Scientist: The target is alanine--tRNA ligase from Acinetobacter baumannii: MIVLAGVEGDKVSLLASVASQYTANLKAGDIIKHLATELGGKGGGKPDLAQGGAPLNEKFGQVMAALPAWLEQK

The starting nanobody, numbered sequentially like the target, is: QVQLVESGGGLVQAGGSLRLSCAASGNIYGDNVMGWYRQTPGSQRELVATIDARDGRFAGNTNYVDSVKGRFTISGDNAKNTVYLQMSSLKPEDTAVYYCNLRQIYRAIRLEVNYWGQGTQVTVSS

This is the structural model for those sequences.
């Protein structure tokens, strides 16, 4: 699993990739939808590759910091 | 969250020198790479120079694109959390918007976060 975020100006770009052998347990689309929704944006995709975007706001740090705990619930 | 503020751009004649500064603020932990990219209208951003860091301390490992080797030097000031690009022997083809970048690497969860500055214009006249 790899998650990439880019921050430029007031915009956040999101990308997630999950190896196909693991997608039954963890889908890239679910990761991106979670992150984008928490940040006030949109996104989604396939079980193995997804992308999204959101505005940059003060929640960015705490949303990214909570990602490990969210992943453990899966 | 990390913010990057570039300064030091401007207009300079060919053969001249400029020093760009990029001050980083916010929580910077673990492995990261800071550097400079440049972009002309209609082109993608291209790498200029990078310097490796860990826990806010610059490690001294640097990389340069071939076209600037021997002319540009990247360095860091740990006390100020600032990266510098010393540009010498400037050429008209160095004209571009220069962007500071910080790539924060969270190896344990395979997360990378890239922060970009707003950019600073460098114009080299003949």
């Amino acid at each position: 699993m790899i998650v990439l975020a880019g921050v430029e100006g007031d915009k956040v770009s999101l990308l997630a990739s999950v190896a196909s052998q693991y997608t039954a347990n963890l889908k890239a689309g679910d990761i991106i939808k979670h992150l984008a929704t928490e940040l006030g944006g949109k996104g989604g995709g396939k079980p193995d590759l997804a992308q999204g975007g959101a505005p940059l706001n003060e929640k960015f740090g705490q949303v990214m910091a909570a990602l490990p705990a969210w992943l453990e619930q899966k | 969250q990390v913010q990057l503020v570039e300064s030091g751009g401007g207009l300079v004649q060919a053969g001249g020198s400029l020093r760009l500064s990029c001050a980083a603020s916010g929580n910077i932990y673990g492995d990261n790479v800071m550097g400079w990219y440049r972009q002309t209208p209609g082109s993608q951003r291209e790498l200029v120079a990078t310097i490796d860091a860990r826990d806010g301390r610059f490690a001294g490992n640097t990389n340069y694109v071939d076209s600037v080797k021997g002319r540009f030097t990247i360095s860091g000031d740990n006390a100020k959390n600032t990266v510098y690009l010393q540009m010498s022997s400037l050429k008209p083809e160095d004209t571009a918007v220069y962007y500071c970048n910080l790539r924060q690497i969270y190896r344990a969860i395979r997360l990378e976060v890239n922060y970009w500055g707003q950019g600073t214009q460098v114009t080299v006249s003949s």

Colleague: All the structures and binding effects here are computed predictions rather than measurements.

Scientist: What does the first step, Y115→V in the binder's CDR3, do?

Colleague: Predicted affinity decreases sharply. Y115 rests against target V7 and F60, and with valine the binder has no reliable modelled position. Valine probably cannot replace the broad ring on that hydrophobic patch.

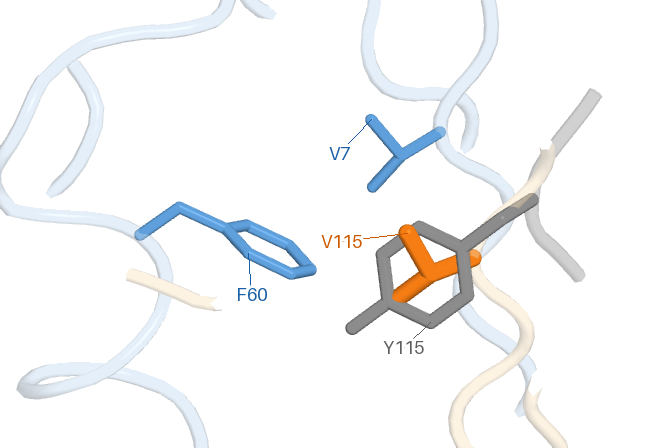
Y115→V beside target V7 and F60, with the old side chain gray, the new one orange and target residues blue. Dashes in these pictures mark polar contacts in a single prediction; the text goes by what most predictions agree on, which may be fewer bonds.

Scientist: What about I109→F with L111→Y, also in CDR3?

Colleague: The calculation strongly disfavors the pair. In the baseline, I109 touches target P68, while L111 meets target V3 and M64. The edited complex is uncertain. Two rings may crowd the surface, though neither can be blamed individually.

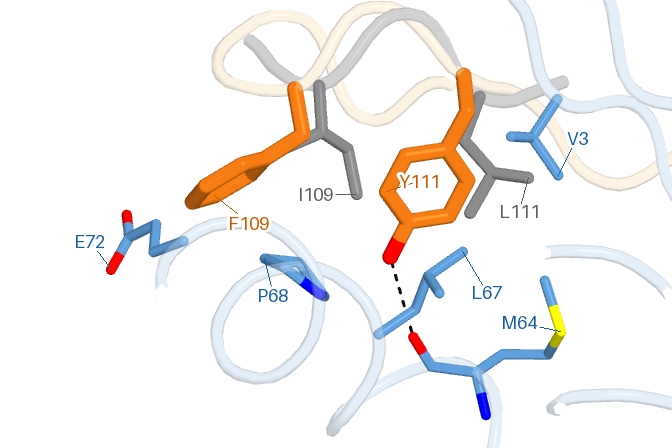
I109→F and L111→Y near target V3, M64 and P68.

Scientist: And L111→I together with Y115→S?

Colleague: Predicted affinity falls steeply, and no dependable arrangement emerges. Isoleucine keeps position 111 hydrophobic, whereas serine removes the ring covering target V7 and F60. Given the first step, I suspect the serine, but this pair cannot separate them.

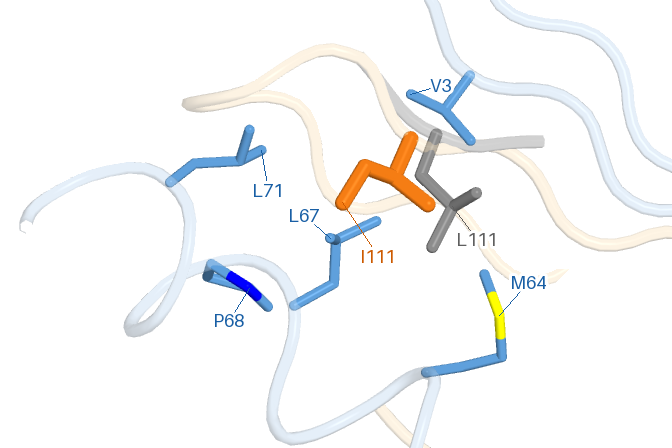
L111→I near target V3, M64 and L67.

Scientist: How does I109→Y fare alone?

Colleague: It is disfavored by the calculation. The baseline's contact with target P68 gives way to an uncertain placement. A compact aliphatic side chain may suit that helix surface better than a large ring.

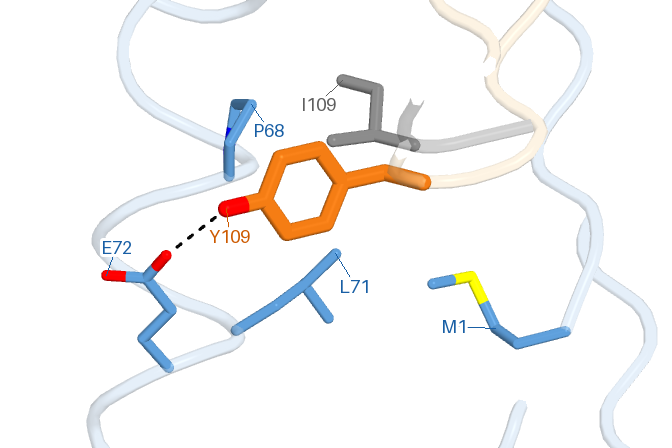
I109→Y near target P68, L71 and E72.

Scientist: What happens with E112→V in CDR3?

Colleague: Predicted affinity is essentially unchanged, so the baseline keeps E112. Both residues lie against target L4 and form backbone hydrogen bonds with target V3 and A5. This strand-to-strand pairing apparently does not need the charge.

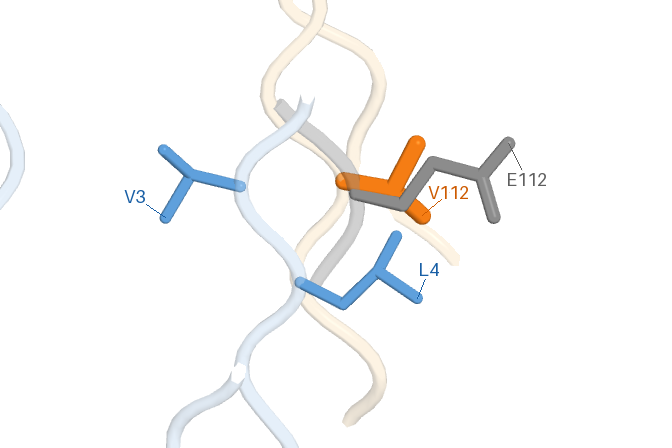
E112→V beside target V3 and L4.

Scientist: Suppose R110→L in CDR3 accompanies Y115→V?

Colleague: That is heavily disfavored by the calculation. R110 lies against target M1 and I2 and pairs its backbone with target V3, but the variant cannot be placed with confidence. Y115→V causes a large predicted loss alone, so we learn little about leucine.

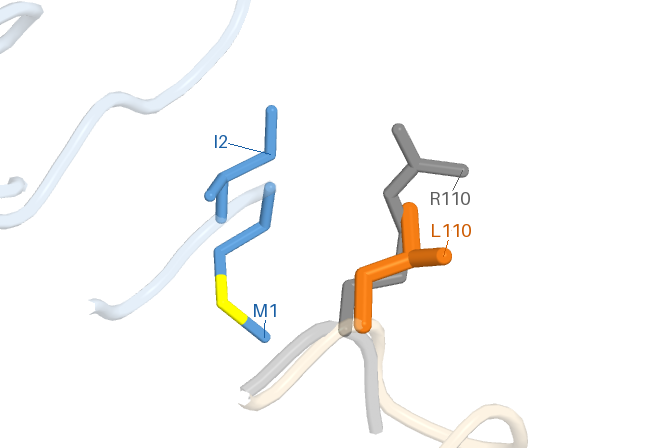
R110→L beside target M1 and I2.

Scientist: What does Y115→M give?

Colleague: A large decrease in predicted affinity, with no trustworthy model of the complex. Methionine is long and hydrophobic, so greasiness alone seems insufficient. Target V7 and F60 may need a flat, rigid partner.

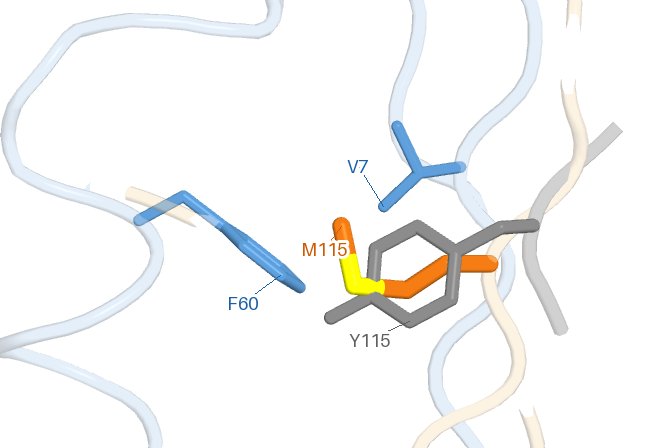
Y115→M beside target V7 and F60.

Scientist: How about I109→M with R110→Y?

Colleague: Predicted affinity decreases. These edits replace the side chains touching target P68, M1 and I2, and the docking becomes uncertain. Methionine adds flexibility and tyrosine removes a charge, but their effects cannot be separated.

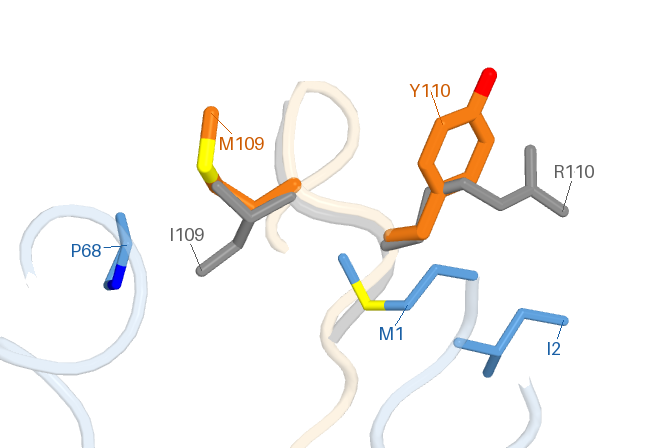
I109→M and R110→Y near target M1, I2 and P68.

Scientist: And E112→D?

Colleague: The calculation disfavors it, leaving no clear binding arrangement. Aspartate keeps the charge but suits a strand less well than glutamate or valine. That could unsettle the pairing with target V3 and A5, and it offers less carbon to target L4.

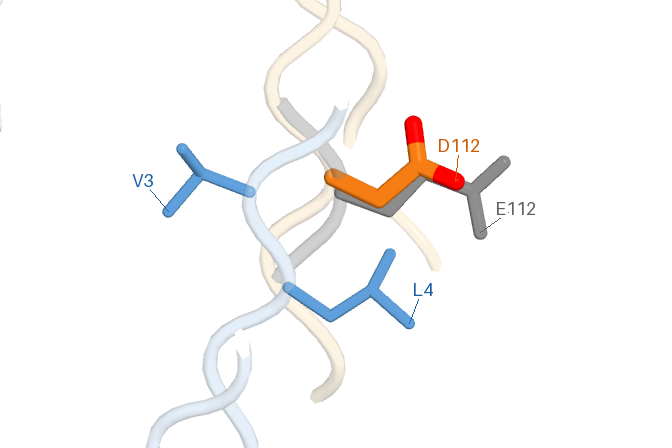
E112→D beside target V3 and L4.

Scientist: What comes of R110→N with Y115→P?

Colleague: Predicted affinity drops greatly, and the binder's position is unresolved. Asparagine shortens the side chain lying on target M1 and I2. Proline removes the ring from target V7 and F60 and could distort the paired strand. Either might contribute.

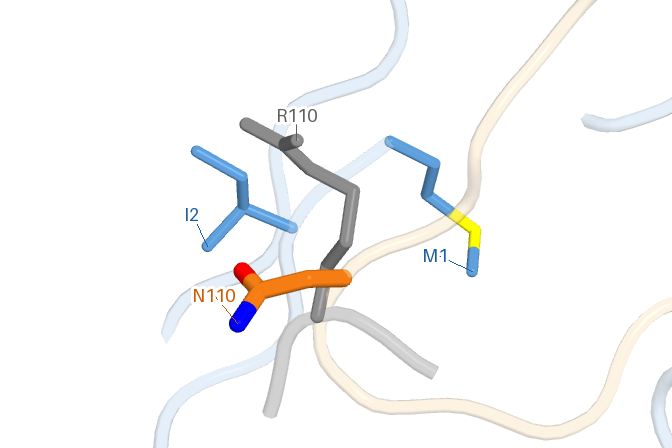
R110→N beside target M1 and I2.

Scientist: What about Y106→H with N114→V, both in CDR3?

Colleague: The pair is favored by the calculation and becomes the baseline. Position 106 has no consistent target contact before or after, and V114 keeps asparagine's backbone hydrogen bonds with target A5 and V7. Valine's preference for strands might steady that pairing, but the contacts show no cause, and neither edit earns the credit alone.

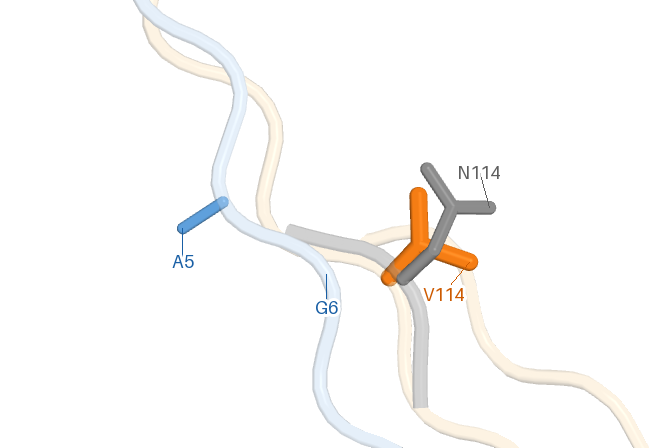
N114→V beside target A5 and G6.

Scientist: From that baseline, what does R110→I do?

Colleague: Predicted affinity decreases markedly, and there is no convincing model to inspect. Arginine's long stem lies along target M1 and I2, so its reach or its charged tip may matter. Being hydrophobic and suited to a strand seems inadequate here.

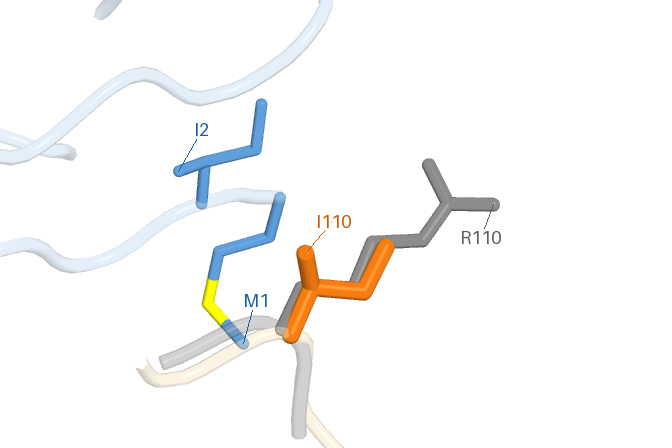
R110→I beside target M1 and I2.

Scientist: And L111→I by itself?

Colleague: Predicted affinity increases, and the edit joins the baseline. Leucine touches target V3, M64 and L67, whereas isoleucine touches L67 and P68. The binder's R110 also loses contact with target M1. Isoleucine's branching may fit the helix better or stiffen the binder's strand. This also points to serine as the problem in the earlier pairing with Y115→S.

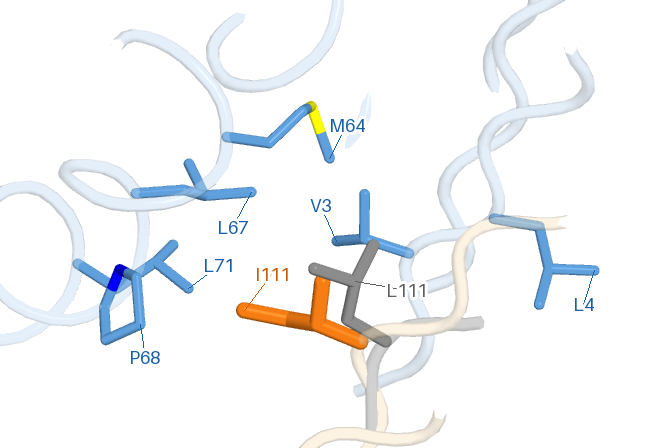
L111→I among target V3, M64, L67 and P68.

Scientist: What follows from I111→T with V113→I in CDR3?

Colleague: They are disfavored by the calculation. Position 111 trades target L67 and P68 for V3. Position 113 keeps target F60 but exchanges A5 for M64, while the binder's R110 regains target M1. A smaller, polar threonine plausibly suits this hydrophobic surface poorly, although I113 may share the blame.

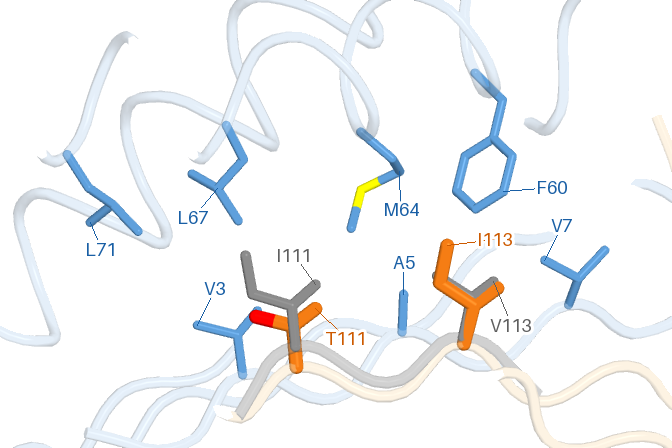
I111→T and V113→I near target V3, A5, F60, M64 and L67.

Scientist: How does Y115→W compare?

Colleague: Predicted affinity stays about level, so Y115 remains. Tryptophan covers the same target V7 and F60. The binder's framework Q1 gains a hydrogen bond to the backbone of target N57, while its V113 loses target A5. Set beside valine and methionine, this suggests that an aromatic ring is what counts.

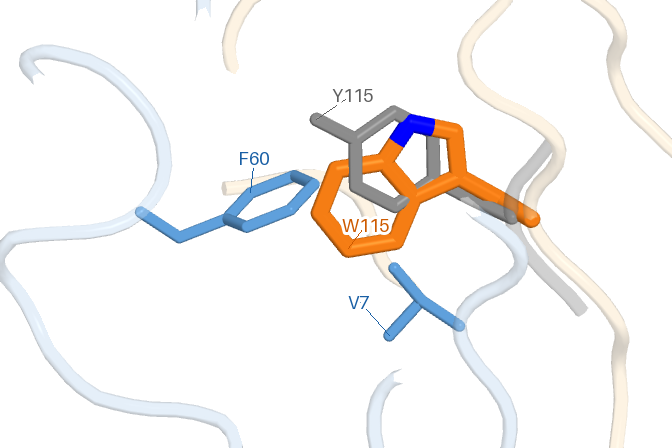
Y115→W beside target V7 and F60.

Scientist: And R110→W with V114→Y?

Colleague: The calculation disfavors them by a wide margin. Yet W110 still touches target I2 and pairs with V3, and Y114 retains the backbone bonds to target A5 and V7. The contacts do not explain the loss or assign it to either edit.

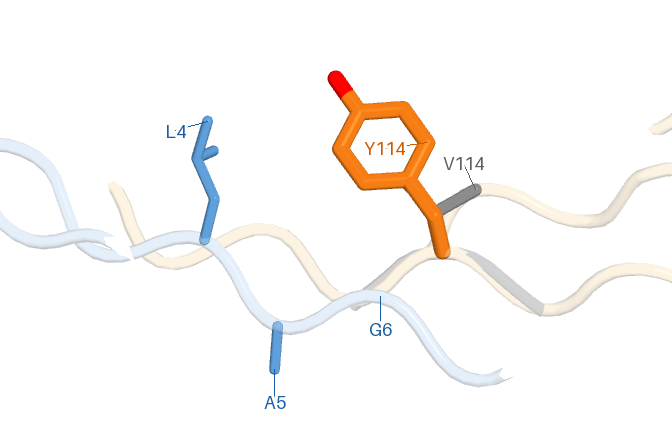
V114→Y beside target L4, A5 and G6.

Scientist: What does A108→G in CDR3 do?

Colleague: Predicted affinity increases, so the baseline takes it. Neither residue makes lasting contact with the target. Glycine might let the loop turn more easily into the paired strand, but that is only an inference.

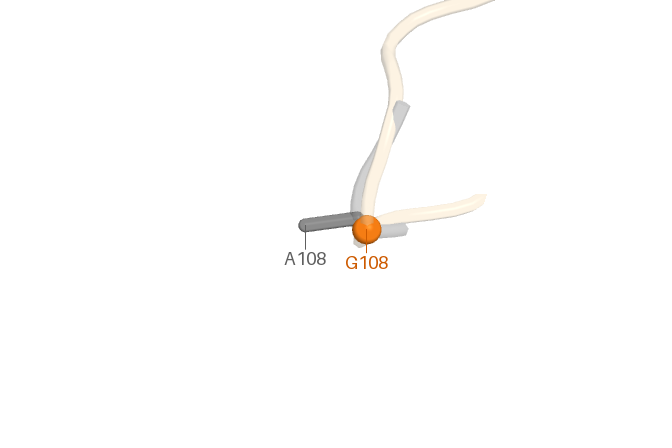
A108→G, with no target residue close enough to be drawn.

Scientist: Which design is best overall?

Colleague: The one carrying Y106→H, A108→G, L111→I and N114→V: QVQLVESGGGLVQAGGSLRLSCAASGNIYGDNVMGWYRQTPGSQRELVATIDARDGRFAGNTNYVDSVKGRFTISGDNAKNTVYLQMSSLKPEDTAVYYCNLRQIHRGIRIEVVYWGQGTQVTVSS

Its predicted affinity is far above the starting design's, with moderate confidence in the modelled interface.

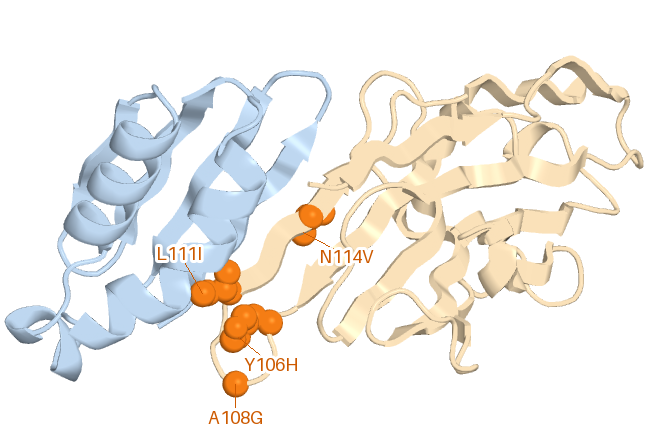
The whole final complex, with the target pale blue, the binder pale orange and side chains differing from the start as orange spheres.

Scientist: So what does this target want from a binder?

Colleague: The predictions favor a CDR3 strand whose backbone pairs with target V3, A5 and V7 through binder positions 110, 112 and 114, extended by framework W116. Between these, hydrophobic side chains meet the target: isoleucine at 111 on L67 and P68, valine at 113 on A5 and F60, and tyrosine or tryptophan at 115 on V7 and F60.

They also favor keeping arginine at 110, isoleucine at 109, and glutamate or valine at 112, with glycine at 108. Valine at 114 and histidine at 106 are supported only as a pair. In the final model, binder H106 joins I109 on target P68, Q1 rests on target L56 and F60, and framework R45 forms a salt bridge with target E8.

The clearest things to avoid, by these predictions, are losing the ring at 115, isoleucine at 110, aspartate at 112 and tyrosine at 109.